The starting design was an antibody Fv that sat with its heavy-chain loops against a DUF2922 domain-containing protein from Dethiosulfovibrio. Every structure and effect on binding here was a computational prediction, not a measurement.

Target: MKTVKMTFGRSDGTKKSISLKHAKETLTETEVRTAMQSVIDNGAVLPAVTTIVEAELIDRTVEEIITQ

Starting Fv, numbered sequentially along each chain: VH: QVQLQESGPGLVKPSETLSLTCTVSGGSITNFVDYWGWIRQPPGKGLEWIGSINYSGTTYYNPSLKSRVTISVDTSKNQFSLKMNSMTAADTAVYYCARLVIGFPDYSPGFPTFMFAYWGQGTLVTVSS VL: QSALTQPPSVSGAPGQRVAISCTGSSANIGAGYSVHWYQQLPRTAPKLLIYGGSERASGVPDRFSGSQSGTSASLVITGLQPEDEADYFCQSLDSNTRAEVFGTGTKVTVL

Folding the sequences together gives this model.
Amino acid sequence: MKTVKMTFGRSDGTKKSISLKHAKETLTETEVRTAMQSVIDNGAVLPAVTTIVEAELIDRTVEEIITQ
Amino acid sequence: QVQLQESGPGLVKPSETLSLTCTVSGGSITNFVDYWGWIRQPPGKGLEWIGSINYSGTTYYNPSLKSRVTISVDTSKNQFSLKMNSMTAADTAVYYCARLVIGFPDYSPGFPTFMFAYWGQGTLVTVSS
Amino acid sequence: QSALTQPPSVSGAPGQRVAISCTGSSANIGAGYSVHWYQQLPRTAPKLLIYGGSERASGVPDRFSGSQSGTSASLVITGLQPEDEADYFCQSLDSNTRAEVFGTGTKVTVL
């Protein structure tokens, strides 16, 4: 299971990140930009976000070195 | 602009599986922040969220129904579907498909929230022998 | 029982004000999750009315307003009209059940 972390900017210079689970193996820049623009256009994040800053596809694995 | 149309049988026998399809027109199931959901309403009663899916197959289910529900998406047909096993008379309801808008509240434990922005007309499913 | 409780019915004469409560808990409205409201006219699908606690959906008249505070939300209809006779449902995420939950529903009757 991978996670898409999307970071937006506001008109006042602050930033906001949101994350979603992503079931598919791949994710293109076009798909991400289209989705992030939809978030902006739909007002899905408040206070309003206005710009696309960055996005990351995160795949986390954990190895327990010490267990009980 | 986006229109949703439910299709499937109106009558299901007890213990059998319900299979419904929602066909989306006037837009595409291609944006991973767009979610597509199923909701039901027993006659004369309230609304129950069943589950939601995006184009990538990421799904969220109502935990009270999760053991017998499968939601799937077919982007090539611009459709998403509901299967619900082991139907009983208590499952008689109008079933709606919907386009959902997600939100991200600051005080959430990291769950997306869903707003049911556009609804299909609904289809009555009766469970009877 | 639903995590969001509404009065079963409210009524008013044309032109009057009615208010519909949506009572939740610290697991839903009290956790800061937005409340959305839906209008269901007789024999029709629900329609989004208010979102984000207080924002009107496109085409919704100014006489509809929403608010939320603490563990509760309210939908207010001023200048009640005959076409407002419908069922109204609130909705929010509930972190205990990990589900989107609709309120018990309120029938508004215009006298």

In CDR-H1, heavy-chain F32 nestled among target V4, M6, L20, L27, V32 and A35, while heavy-chain V33 lay against target M6, A35 and V39. CDR-H2 met a more polar patch around target K21, K24 and E31. CDR-H3 covered target I18 and L20, and its D106 formed a salt bridge with target K16.

For heavy-chain N54Y, the computed call was worse. This CDR-H2 asparagine had no lasting target contact, and the mutant could not be placed reliably, so the contacts did not explain the loss.

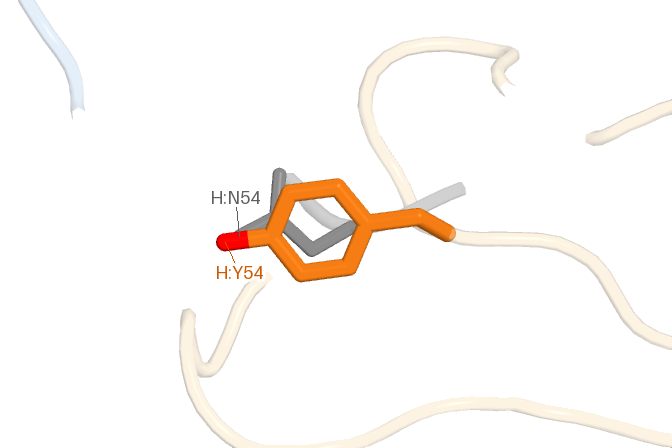
Heavy-chain N54Y, with the old side chain gray and the new one orange; target residues, blue in close-ups, were too distant to draw. In every panel, a dashed line is a polar contact in that particular model; a bond that most other predictions lack is treated as absent in the text.

The CDR-H2 substitution heavy-chain Y55R greatly weakened predicted binding. Tyrosine had hydrogen-bonded to target E31, and arginine gave no trustworthy pose. Although arginine can pair with glutamate, its charge may have been unwelcome near target K24.

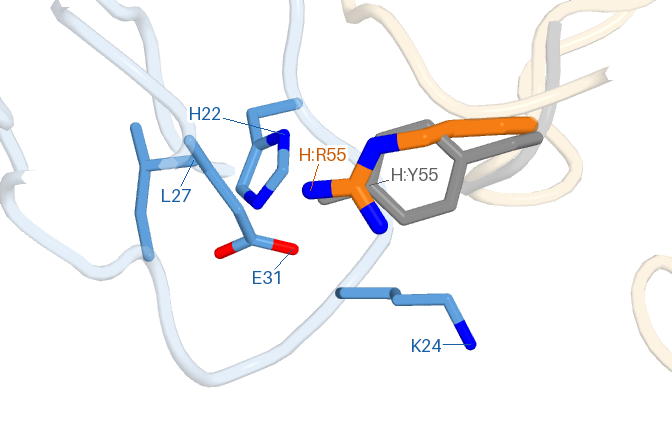
Heavy-chain Y55R laid onto the earlier pose, with target H22, K24, L27 and E31.

Heavy-chain N31H yielded a binder expected to grip less firmly than the parent sequence, meaning the best design so far. The CDR-H1 asparagine had rested on target A35 and hydrogen-bonded to target S38. The mutant's placement was uncertain, but a ring may have been too bulky against that helix.

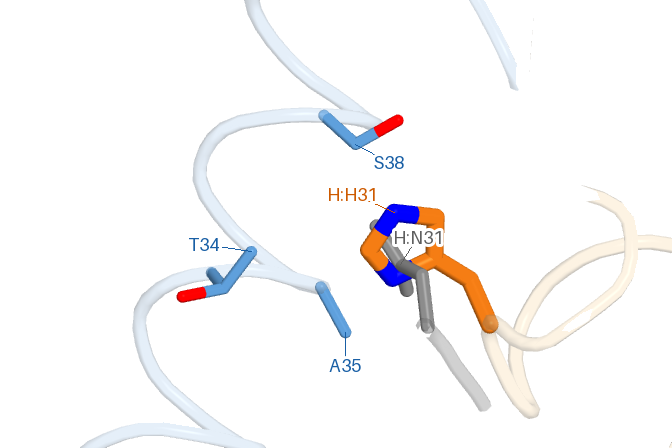
Heavy-chain N31H beside target T34, A35 and S38.

Basically, heavy-chain I102Q pushed predicted binding downward. The CDR-H3 isoleucine had leaned on target L20, and no dependable pose emerged with glutamine. A polar amide was probably a poor match for that greasy surface.

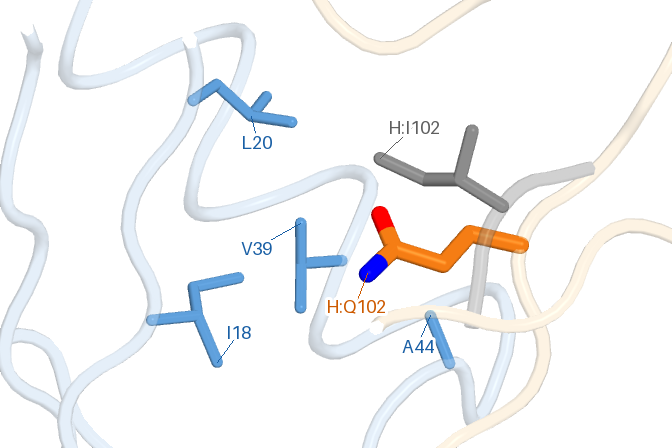
Heavy-chain I102Q laid onto the earlier pose, with target I18, L20, V39 and A44.

The mutant combining heavy-chain V33I, Y35W and S56T was one to drop, with poorer modelled binding. Beforehand, the valine had contacted target M6, A35 and V39, the tyrosine had grazed target L20, and the serine had touched target K24. All three side chains grew, so crowding was plausible, but the pose was unresolved and no single substitution could be blamed.

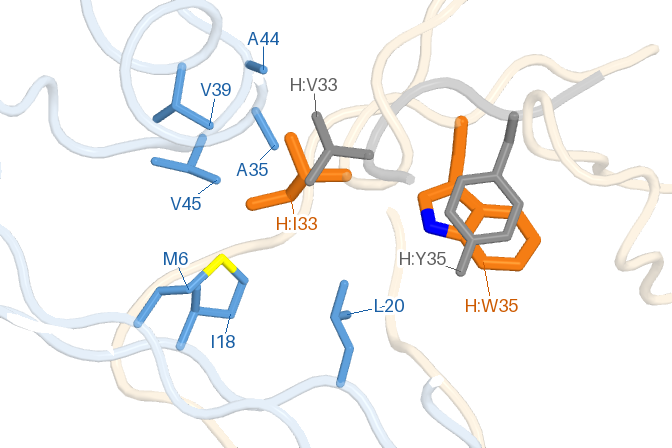
Heavy-chain V33I and Y35W, with target residues including M6, L20, A35 and V39.

For heavy-chain S56G, the prediction was about the same. Glycine gave up serine's contact with target K24 and only brushed target A23, suggesting that the serine side chain contributed little. The parent sequence stayed.

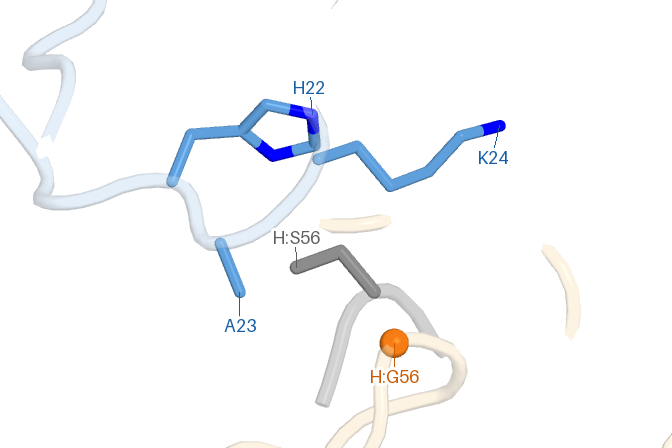
Heavy-chain S56G near target H22, A23 and K24.

An acidic substitution there, heavy-chain S56E, left predicted binding essentially as it was. Glutamate stayed against target K24 and added a hydrogen bond to target H22. Elsewhere, heavy-chain D106 gained a salt bridge with target R10, while heavy-chain T58 lost its hydrogen bond to the backbone of target K21. These changes may have offset each other, and the substitution was not kept.

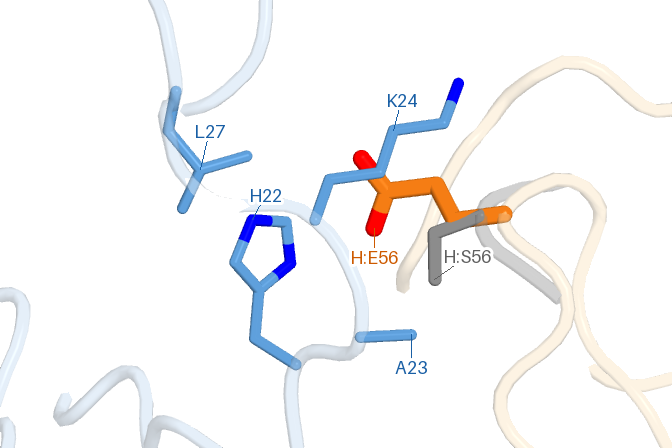
Heavy-chain S56E near target H22, A23, K24 and L27.

Heavy-chain Y60K, R99Q and F114Y together yielded a binder predicted to grip more firmly, and it became the parent sequence. The first two gave up faint contacts with target K21 and N42, respectively, while the new CDR-H3 tyrosine skimmed target L20. Heavy-chain Y55 switched its hydrogen bond from target E31 to H22, and heavy-chain D106 paired with target R10. Heavy-chain S56 came off target K24, and heavy-chain T58 lost its bond to the target K21 backbone. The gain may have come from this resettling, but could not be assigned to any one substitution.

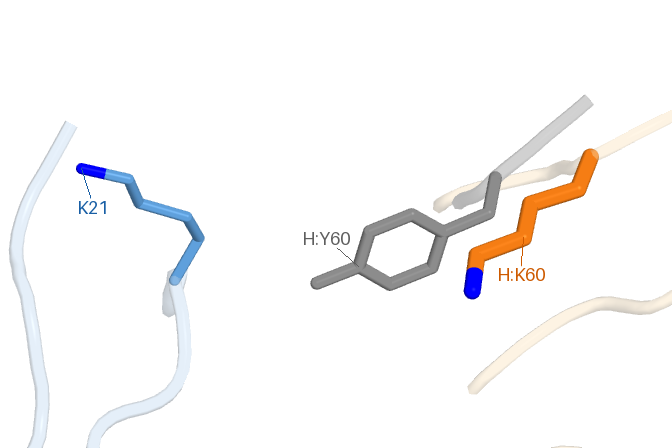
Heavy-chain Y60K beside target K21.

Heavy-chain I102M moved computed binding downward. Methionine reached target I18 as well as L20, but heavy-chain M115 and light-chain Y51 both lost their packing against target A44. The longer side chain may have gained local contact at its neighbours' expense.

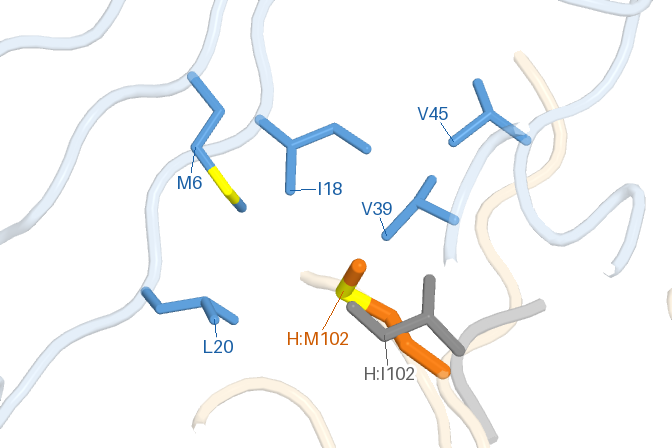
Heavy-chain I102M among target M6, I18, L20, V39 and V45.

The heavy-chain I102L mutant was a discard, predicted to bind far worse. Isoleucine had sat against target L20, whereas leucine produced no convincing pose. The two are similar in size and greasiness, so the position of the branch probably mattered.

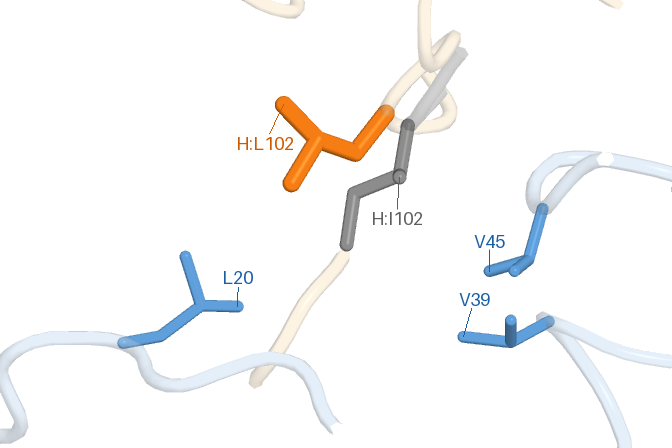
Heavy-chain I102L with target L20, V39 and V45.

For heavy-chain N31F, the computed verdict was much worse. Phenylalanine could not supply asparagine's hydrogen bond to target S38 and would have needed more room beside target A35. The pose was unreliable, but the histidine and phenylalanine results together suggested a site suited to a small polar side chain.

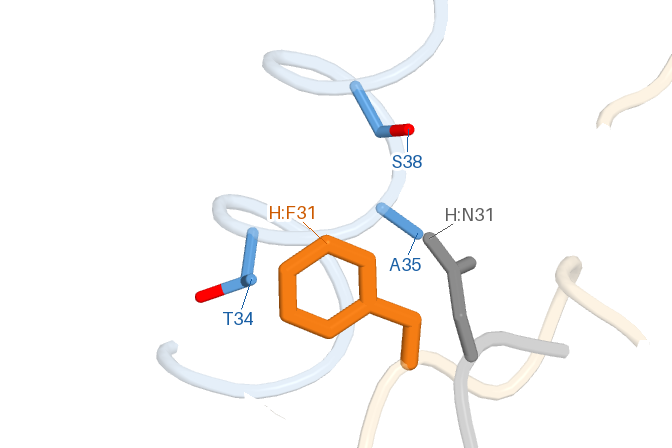
Heavy-chain N31F beside target T34, A35 and S38.

Next door in CDR-H1, heavy-chain F32W sharply weakened predicted binding. Phenylalanine had occupied the hydrophobic pocket between the target's strands and helix, lined by residues including V4, M6, V32 and A35. With tryptophan the Fv found no credible placement, possibly because the double ring did not fit.

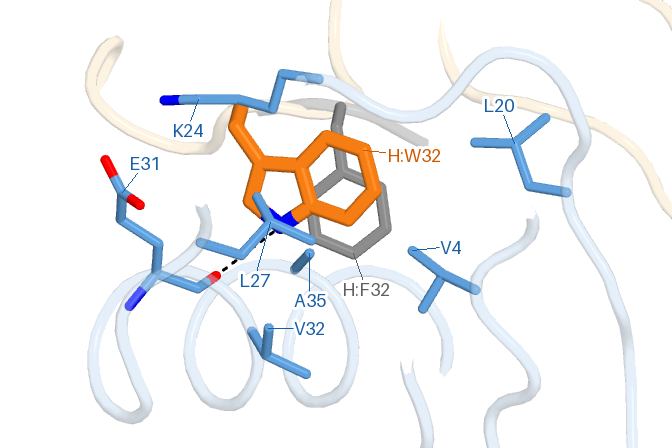
Heavy-chain F32W among target residues including V4, L20, L27, V32 and A35.

Heavy-chain S108D gave a binder expected to hold on more firmly, and it was carried forward. Neither serine nor aspartate at this CDR-H3 position made a persistent target contact, and heavy-chain D106 lost its salt bridge with target R10. The contacts did not explain the gain, although an effect on loop shape or overall charge was possible.

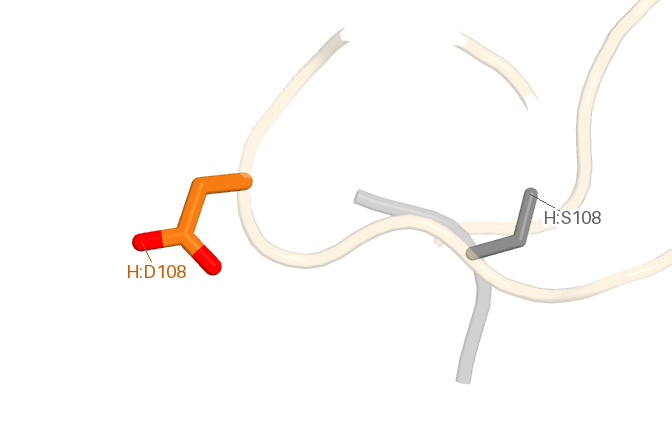
Heavy-chain S108D, with the old binder laid onto the new pose and no target residue close enough to draw.

Tried on this new parent sequence, heavy-chain I102L again pushed predicted binding down. Isoleucine now made only glancing contacts with target I18, L20, V39 and A44, whereas leucine settled against target L20. Closer packing on that residue apparently did not make up for losing isoleucine's shape.

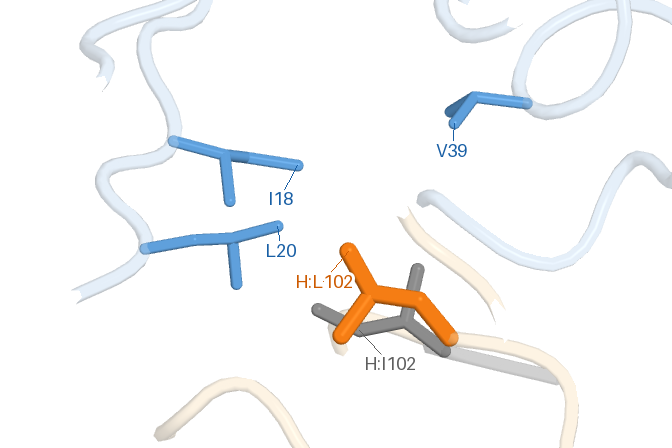
Heavy-chain I102L with target I18, L20 and V39.

The heavy-chain F104M mutant was dropped for weaker modelled binding. In the parent sequence, this CDR-H3 phenylalanine lay against target K16 and V45, and its backbone hydrogen-bonded to the backbones of target A44 and L46. Methionine kept that packing and added target I18, but lost the bond to target L46. The rigid ring may have helped hold the two backbones in register.

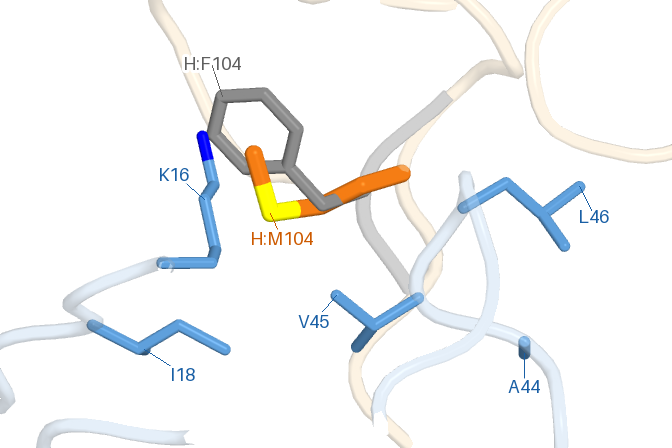
Heavy-chain F104M with target K16, I18, A44, V45 and L46.

For heavy-chain G103L, the computed call was better, and it joined the parent sequence. Glycine had only grazed target A44, while leucine packed against both A44 and L46 in that target loop. Covering this nonpolar patch seemingly outweighed the contacts that heavy-chain V33, F104 and M115 lost with target M6, K16 and A44, respectively.

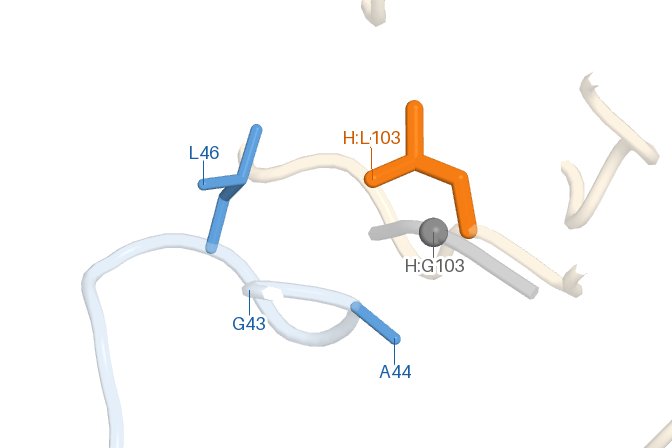
Heavy-chain G103L beside target G43, A44 and L46.

Back in CDR-H2, heavy-chain Y55M weakened predicted binding. Tyrosine had hydrogen-bonded to target H22 and lain against target H22 and K24, while methionine made no stable contact. Taken with the arginine result, this suggested that the site favored an aromatic ring carrying a hydrogen-bonding group.

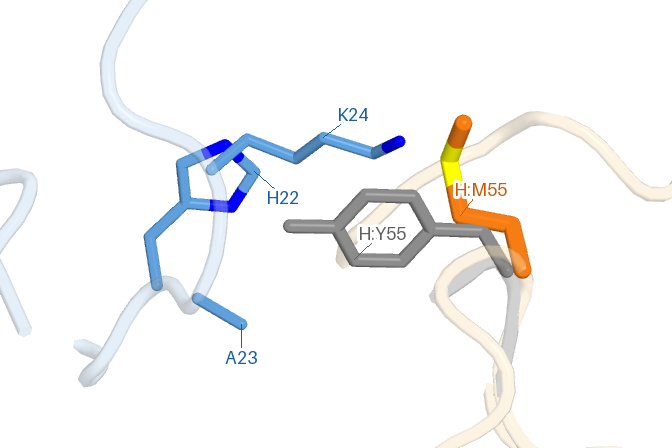
Heavy-chain Y55M near target H22, A23 and K24.

The best design overall carried heavy-chain Y60K, R99Q, G103L, S108D and F114Y, with the light chain unchanged. Its interface was modelled with confidence, and its predicted binding was far better than the starting design's.

Final Fv: VH: QVQLQESGPGLVKPSETLSLTCTVSGGSITNFVDYWGWIRQPPGKGLEWIGSINYSGTTKYNPSLKSRVTISVDTSKNQFSLKMNSMTAADTAVYYCAQLVILFPDYDPGFPTYMFAYWGQGTLVTVSS VL: QSALTQPPSVSGAPGQRVAISCTGSSANIGAGYSVHWYQQLPRTAPKLLIYGGSERASGVPDRFSGSQSGTSASLVITGLQPEDEADYFCQSLDSNTRAEVFGTGTKVTVL

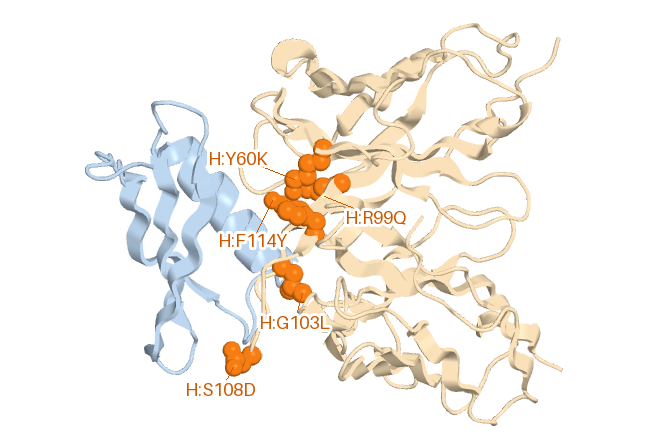
The whole final complex, with the target pale blue, the binder pale orange and side chains that differ from the start as orange spheres.

Overall, the predictions favored a hydrophobic heavy-chain core edged with hydrogen bonds. CDR-H1 did best with phenylalanine at 32 in the target's pocket and a small amide at 31 bonding to target S38, alongside valine at 33 on target L20, A35 and V39. CDR-H2 favored tyrosine at 55 against target H22 and K24, while position 56 tolerated glycine or glutamate.

In CDR-H3, the favored arrangement was β-branched isoleucine at 102, leucine at 103 on target A44 and L46, and phenylalanine at 104 on target I18, L20 and V45, with its backbone paired to the target loop. Heavy-chain V101 on target N42, heavy-chain D106 on target L46 and P47, and light-chain E55 on target L46 completed that edge. Aspartate was also preferred at heavy-chain 108, despite making no steady contact.

The predictions argued against bulkier rings at heavy-chain 31 and 32, tyrosine at 54, flexible chains in place of the aromatics at 55 and 104, and even conservative substitutions at 102.